Substitutions in a minibinder against the Tol-Pal system-associated acyl-CoA thioesterase

Target, the Tol-Pal system-associated acyl-CoA thioesterase from Pseudomonadota: MFSHPVRVYWEDTDAGGVVYHAQYVAFLERARTEWMRAHGHGQERLRSEHDLVFAVRAMAVDFLRPARLDDALQVSAGLAQCRRASLVFAQEVRRDGELLLTAQVRVAALEAGSFRPRPIPGPLYGLLKALELAPEADTTGA

Starting design, a 78-residue minibinder: RPSTAEFYEKYGYRLRLDFDFEYYEYKADDGNDDDDGVIVVADVKISDPNGDNPLYYHITKFIPKKDIFSFLFEVLSN

Co-folded model of the target and the binder:
Amino acid sequence: MFSHPVRVYWEDTDAGGVVYHAQYVAFLERARTEWMRAHGHGQERLRSEHDLVFAVRAMAVDFLRPARLDDALQVSAGLAQCRRASLVFAQEVRRDGELLLTAQVRVAALEAGSFRPRPIPGPLYGLLKALELAPEADTTGA
Amino acid sequence: RPSTAEFYEKYGYRLRLDFDFEYYEYKADDGNDDDDGVIVVADVKISDPNGDNPLYYHITKFIPKKDIFSFLFEVLSN
């Protein structure tokens, strides 16, 4: 599974050194951005070459345990679903293998200039579809 | 009594957030593309992990075209 490292800094936390709930959204977004970059599709390239941006349409986040100042986090990203005009990412935040947070994030393909819905371009769709993860509903490893 | 570590493993910080976002193009009526942008409407539900005891928040924010890629922080930080 793709993973992006994040160090928790003071700016990410409340006065007691506990990470704000909203700050995890930023960590998740960075991991998705780096996932796309790792597969050849940095955000600026999508904008300039395809007039395309992915914007969050829906997000469901389960918080299990808090992260704290100076924690070293691993933020995963996997493509759970690839549709013609949207993607669903399954993501986790871990600290030394301990699961802190799970998320399901639907992003929609939009025209960068107008923010109107649009289909994912055919060649890009084919590449993303090949990265779609198998369903995990019945795996013995779950 | 369970140790502190066992307590956090069993009873951790359990919360569920559900977000829905809508995006609306805004074109300024002055012919200057720099005044264009997007209106973001966010509906946020905060609940127990099973969806019980919900609290709902509705947020509307204008994001200038030049700032679009930084806007998720601004929506959720308010």

The site centres on a target strand running from Ala55 to Phe63. Around it lie the target helix containing His21 and Val25, the loop from Leu64 to Pro66, and the loop containing Ser114 and Phe115. In the starting design, the binder's first strand pairs with the target strand through backbone hydrogen bonds.

All structures and binding changes are computed rather than measured, and reflect how a structure prediction model rates each interface. Each variant is built on and compared with the running best, initially the starting design, and its substitutions are carried forward only where stated.

Leu17Gln + Glu22Lys alters the binder's first strand, where Leu17 lies against target Phe63 and shares a backbone hydrogen bond with target Val61, while Glu22 only grazes target Arg57. The pair is expected to reduce affinity greatly, and no reliable bound structure emerges. A polar amide may be a poor partner for the phenyl ring, although the two substitutions are not separated here.

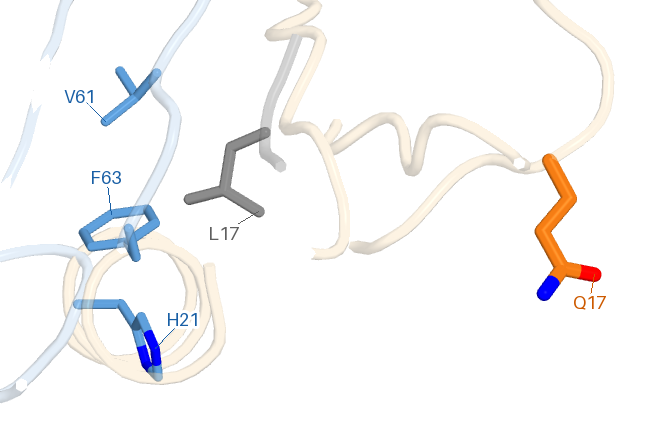
Leu17Gln, overlaid on the earlier design's pose, with the old side chain in gray, the new one in orange and target His21, Val61 and Phe63 in blue. The close-ups each come from a single predicted structure, whose polar contacts are dashed; the discussion ignores those that don't recur across predictions.

Arg16Ser replaces the adjacent binder residue, which forms a salt bridge with target Asp62. The change is predicted to be deleterious, and the binder's placement becomes uncertain. Serine is short and uncharged, so loss of the ion pair is the likely cause.

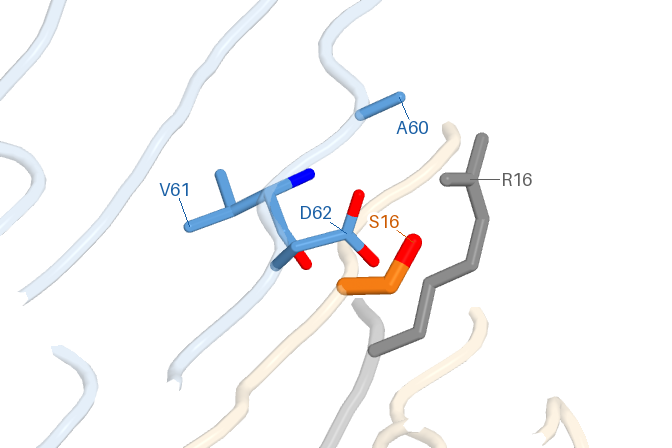
Arg16Ser, overlaid on the earlier pose, with target Ala60, Val61 and Asp62.

Tyr23Gln changes a first-strand residue that rests against target Ala55, Val56, Leu110 and Phe115 and hydrogen-bonds to the Val56 backbone. A large reduction in affinity is expected, with no dependable model of the complex. Glutamine can form hydrogen bonds but probably cannot cover this nonpolar patch as a ring does.

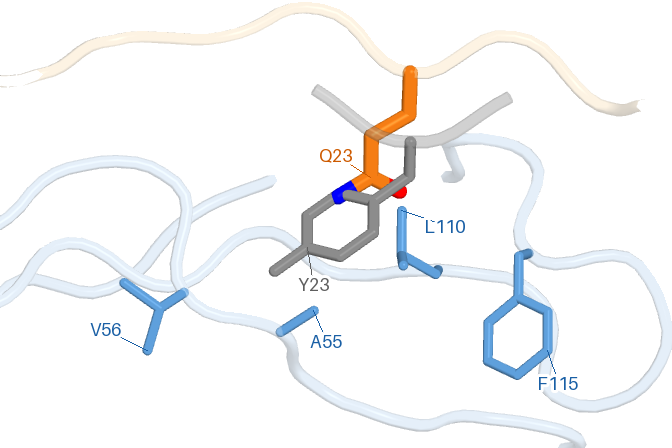
Tyr23Gln with target Ala55, Val56, Leu110 and Phe115.

Phe21Glu + Phe69Ile exchanges two binder aromatics. Phe21, in the first strand, contacts target Val56 and Arg57 and pairs with the Arg57 backbone, while Phe69, in a loop, meets target Arg47 and Val53. The variant is predicted to be strongly deleterious, and its contacts cannot be assigned. A carboxylate beside target Val56 is a plausible cost, though the smaller loop residue may contribute.

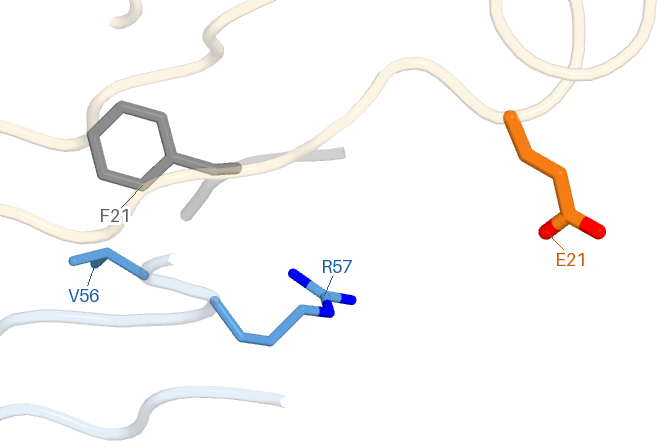
Phe21Glu, overlaid on the earlier pose, with target Val56 and Arg57.

Tyr23Val + Glu25Pro replaces the binder tyrosine on the patch around target Val56, together with Glu25, which touches target Ser114 and forms a salt bridge with target Arg116. The combination is expected to reduce affinity, and the binding mode is unresolved. Either change could be responsible, since valine lacks the ring and hydroxyl, while proline removes a charge and tends to disrupt strands.

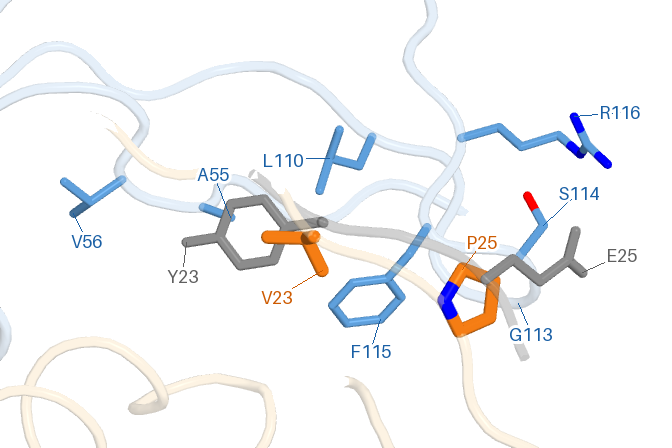
Tyr23Val + Glu25Pro with target residues including Val56, Ser114, Phe115 and Arg116.

Phe21Lys changes only the binder ring lying on target Val56 and Arg57. It is predicted to be highly deleterious and yields no trustworthy complex. Repulsion from the arginine may play a part, but variants with either charge here fare badly, which suggests that the position needs a nonpolar surface.

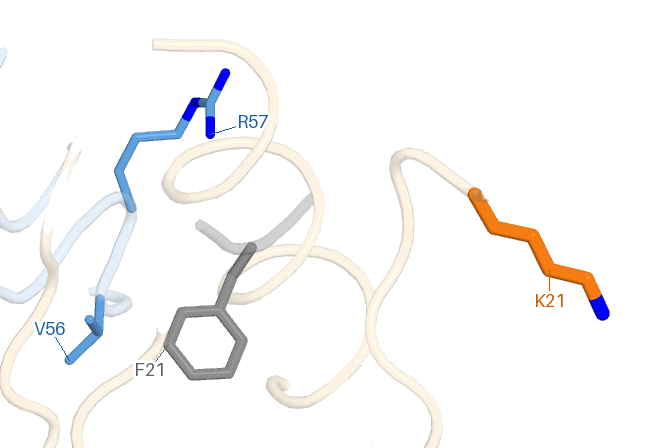
Phe21Lys, overlaid on the earlier pose, with target Val56 and Arg57.

Lys65Ser shortens a binder loop residue that just brushes target Gly113. The substitution is predicted to be neutral. Serine makes no consistent contact with the target, and the lysine probably had little to lose.

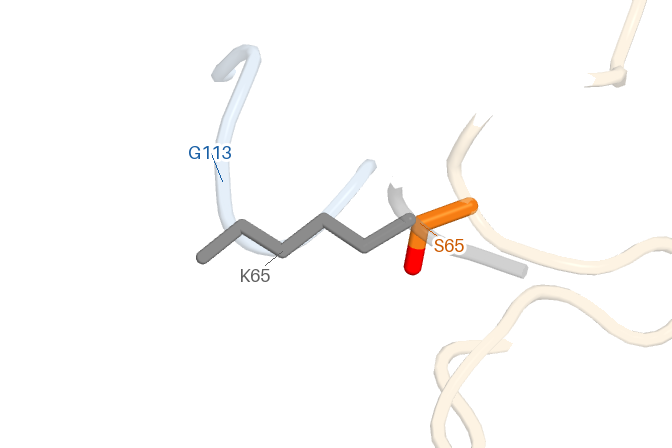
Lys65Ser with target Gly113.

Arg14Glu + Leu17Ile reverses the charge of a binder loop residue resting on target Leu64 and reshapes the strand residue beside target Phe63. The pair is expected to enhance affinity, and both substitutions enter the running best. Glu14 still touches target Leu64. Ile17 keeps the Phe63 contact and the backbone bond to Val61, and also reaches target His21. Meanwhile binder Leu15 leaves that histidine, and binder Phe21 loses a hydrogen bond to target Arg57. Beta-branched isoleucine suits a strand and may fill this space better, but neither substitution can be credited alone.

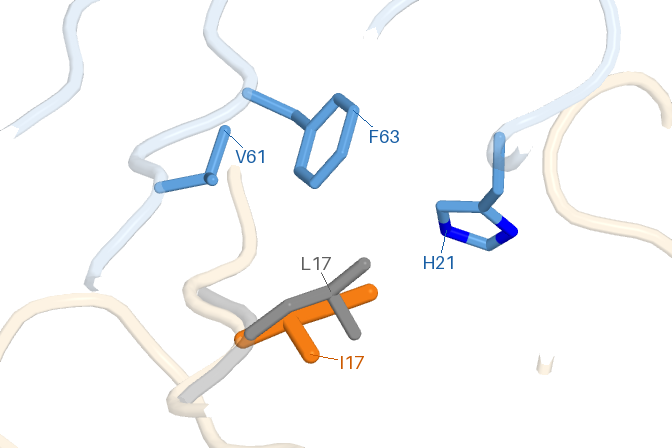
Leu17Ile with target His21, Val61 and Phe63.

Tyr13Gly removes a binder loop side chain that lies on target Pro66 in the starting design but has no stable contact in the running best. It is predicted to be beneficial and is carried forward. Glycine only skims target Phe63 and Leu64, yet contacts appear elsewhere: binder Thr4 makes a backbone hydrogen bond to target Asp14, binder Phe19 meets target Val61, and binder Leu72 meets target Val56. A more flexible, less bulky loop may let the binder settle closer.

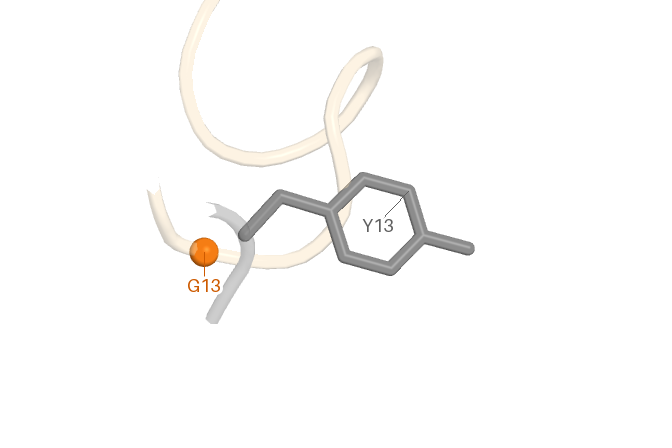
Tyr13Gly, with no target residue near enough to be drawn.

Leu15Val + Tyr23Leu alters two first-strand positions. Leu15 engages target Phe63 through both packing and backbone pairing, while Tyr23 now contacts target Ala55, Val56 and Arg57 and retains its hydrogen bond. Affinity is expected to fall sharply, and the binder cannot be placed with confidence. Loss of the tyrosine would fit the earlier variants at position 23, although the shorter valine could add to the damage.

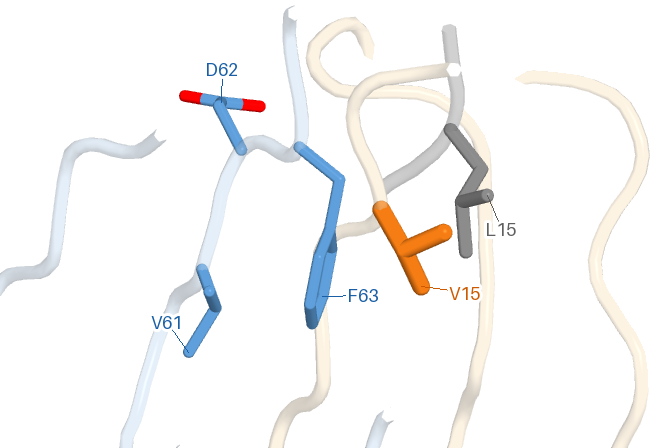
Leu15Val, overlaid on the earlier pose, with target Val61, Asp62 and Phe63.

Ile17Val trims one carbon from the binder side chain touching target His21 and Phe63. The effect is predicted to be deleterious. Valine preserves the backbone pairing and the Phe63 contact but misses His21, and binder Thr4, Ala5 and Phe19 lose contacts with target Tyr20, Asp14 and Val61, respectively. As both residues are beta-branched, reach appears to matter beyond strand preference.

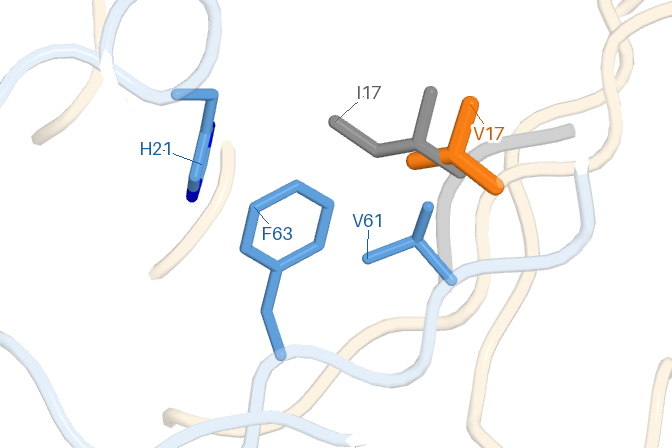
Ile17Val with target His21, Val61 and Phe63.

Glu25Tyr puts a ring in place of the binder carboxylate lying against target Ser114. Affinity is expected to stay about the same. Tyrosine touches the same serine, while binder Tyr23 loses contact with target Arg57. The charge at position 25 seems dispensable in this background.

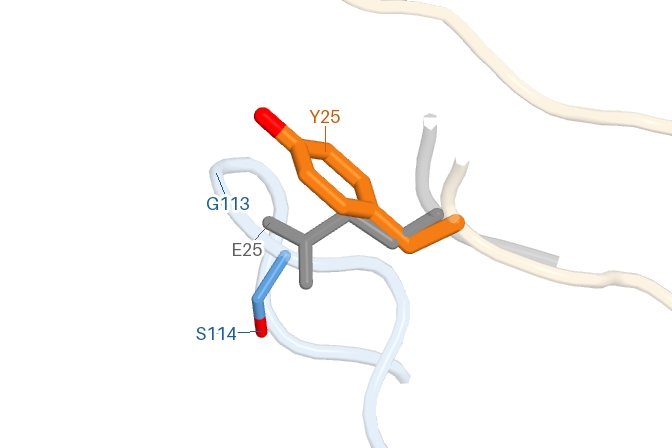
Glu25Tyr with target Gly113 and Ser114.

Phe71Ser changes a residue in the binder's second helix that touches target Phe115 in the starting design but has no persistent partner in the running best. It is predicted to be neutral. Serine lightly touches target Glu29, and binder Phe73 gains a contact with target Tyr20. The ring at position 71 apparently adds little to this interface.

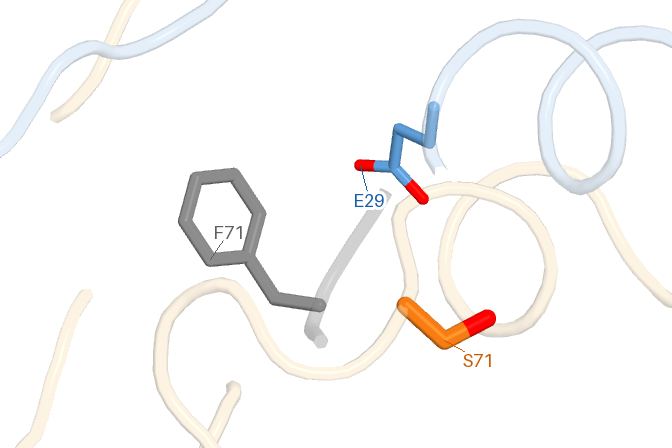
Phe71Ser with target Glu29.

Phe7Tyr + Phe69Tyr adds hydroxyls to two binder rings, Phe7 in the first helix, against target His21, and Phe69, against target Arg47 and Val53. The pair is expected to reduce affinity. Both tyrosines keep the same partners, so the contacts do not explain the result. Partly burying a hydroxyl at either site is one possible cost.

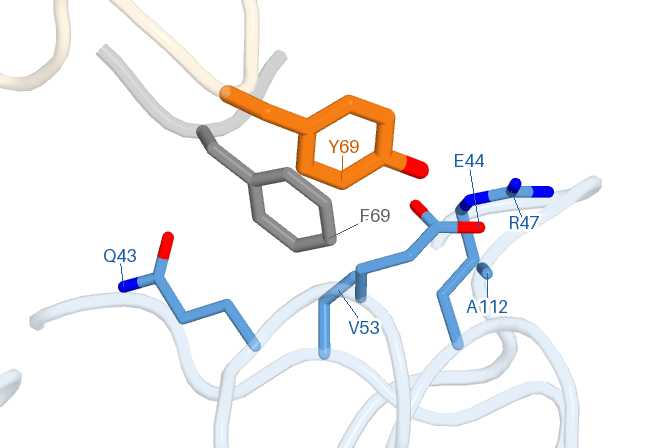
Phe69Tyr with target Gln43, Glu44, Arg47, Val53 and Ala112.

Glu14Tyr replaces the acidic binder loop residue next to target Leu64. It is predicted to be strongly deleterious. Tyrosine touches target Asp62 as well as Leu64, but binder Thr4 loses a hydrogen bond to target His21, binder Ile17 parts from that histidine, and binder Phe19 parts from target Val61. Accommodating the ring may shift the binder, trading a local contact for more useful ones elsewhere.

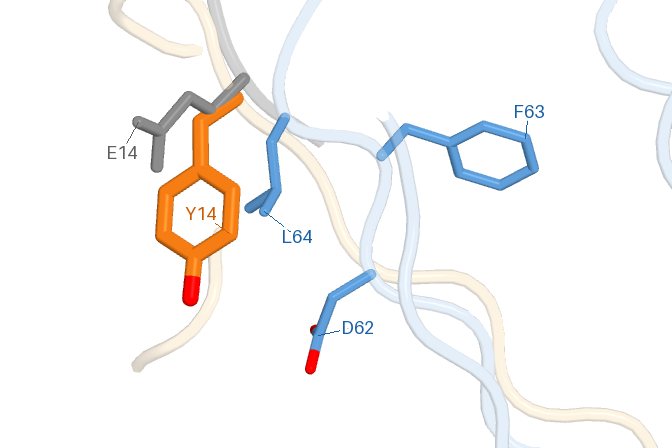
Glu14Tyr with target Asp62, Phe63 and Leu64.

Tyr23Leu + Val38Tyr removes the binder tyrosine on target Ala55, Val56 and Arg57 and introduces one in the second strand, where Val38 contacts target Phe115. A large loss of affinity is expected, and no well-defined complex results. The new tyrosine evidently does not compensate for the old one, and may itself crowd the target loop.

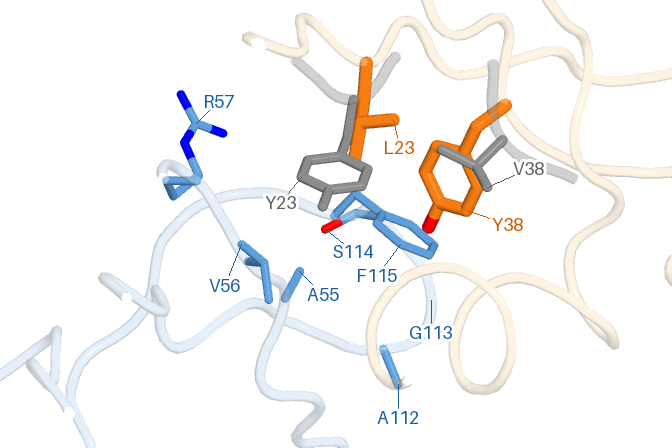
Tyr23Leu + Val38Tyr, overlaid on the earlier pose, with target residues including Ala55, Val56, Arg57 and Phe115.

Ile17His places an imidazole at the binder position that contacts target His21 and Phe63. The substitution is predicted to be severely deleterious, leaving the bound arrangement in doubt. Together with the glutamine and valine variants, it suggests that this position needs a nonpolar side chain of sufficient length.

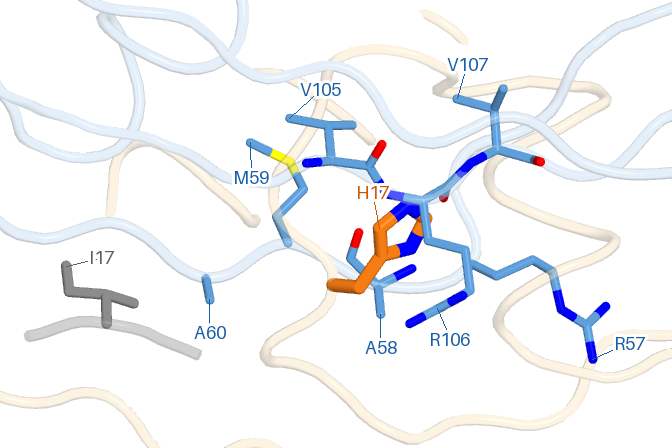
Ile17His, overlaid on the earlier pose, with target Arg57 to Ala60 and Val105 to Val107.

Asp20Leu changes a first-strand residue in marginal contact with target Arg57 and Ala58. It is expected to reduce affinity. Leucine remains just as peripheral. Elsewhere, binder Thr4 trades its hydrogen bonds to target His21 for one to target Asp14, binder Ala5 loses its bond to that aspartate, and binder Leu15 regains target His21. Binder Asp20 may offer a longer-range attraction to the arginine, though the local contacts do not settle the cause.

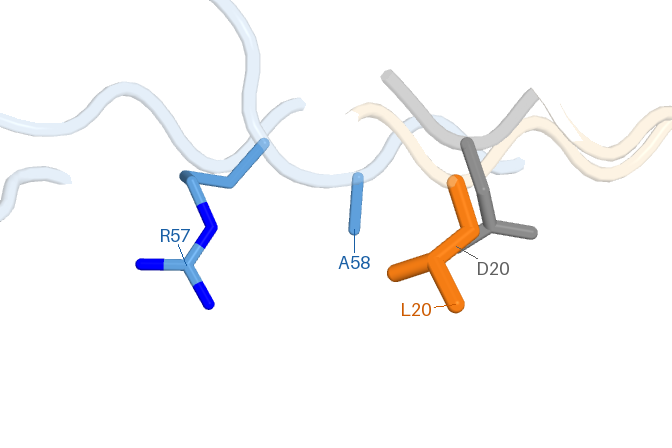
Asp20Leu with target Arg57 and Ala58.

Leu15Phe enlarges the binder residue that lies against target Phe63 and pairs with its backbone. It is predicted to be beneficial and joins the running best. Phe15 keeps both interactions. Binder Tyr8 gains a hydrogen bond to the backbone of target Arg65 and binder Thr4 gains one to target Asp14, while binder Ala5 loses its bond to Asp14 and binder Tyr23 its contact with target Arg57. The larger ring may fit better against the target phenylalanine and adjust how the binder's first helix sits.

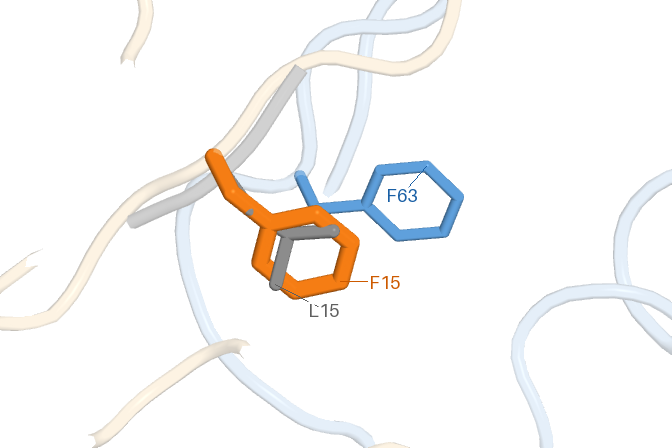
Leu15Phe with target Phe63.

The best design overall carries Tyr13Gly + Arg14Glu + Leu15Phe + Leu17Ile and is predicted to bind far better than the starting design.

Its sequence is: RPSTAEFYEKYGGEFRIDFDFEYYEYKADDGNDDDDGVIVVADVKISDPNGDNPLYYHITKFIPKKDIFSFLFEVLSN

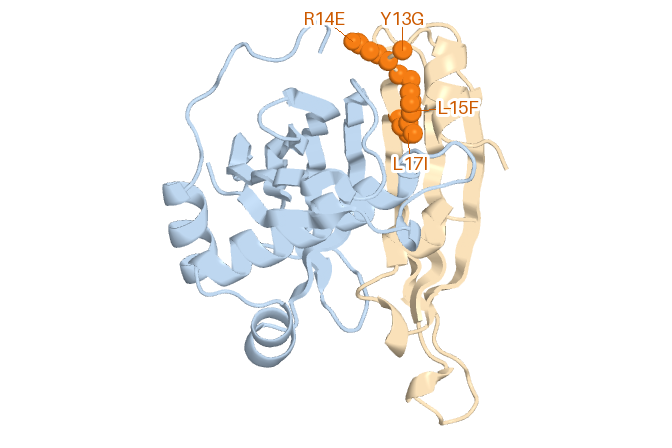
The whole final complex, with the target in pale blue, the binder in pale orange and the side chains that differ from the start as orange spheres.

Against this target, the predictions favor a binder strand whose residues 15, 17, 19 and 21 pair with the backbones of target Phe63, Val61, Met59 and Arg57. The preferred side chains are large and nonpolar: phenylalanine at 15, isoleucine at 17 reaching target His21 and Phe63, and phenylalanine at 21 over target Val56. Binder Arg16 supplies a salt bridge to target Asp62, and binder Tyr23 combines ring packing with a hydrogen bond to the target backbone. Glycine at 13, glutamate at 14 and aspartate at 20 are also favored in the binder, despite limited direct contact. Binder Thr4, Tyr8, Phe19, Leu72, Phe73 and Leu76 extend the modelled interface, although no variant tests them.

The predictions argue against charge at binder position 21, polar or shorter side chains at 17, tyrosine at 14, loss of Arg16 or Tyr23, and tyrosines at 7 and 69 together. Binder positions 25, 65 and 71 appear more permissive, accepting tyrosine, serine and serine, respectively, with little predicted change in affinity.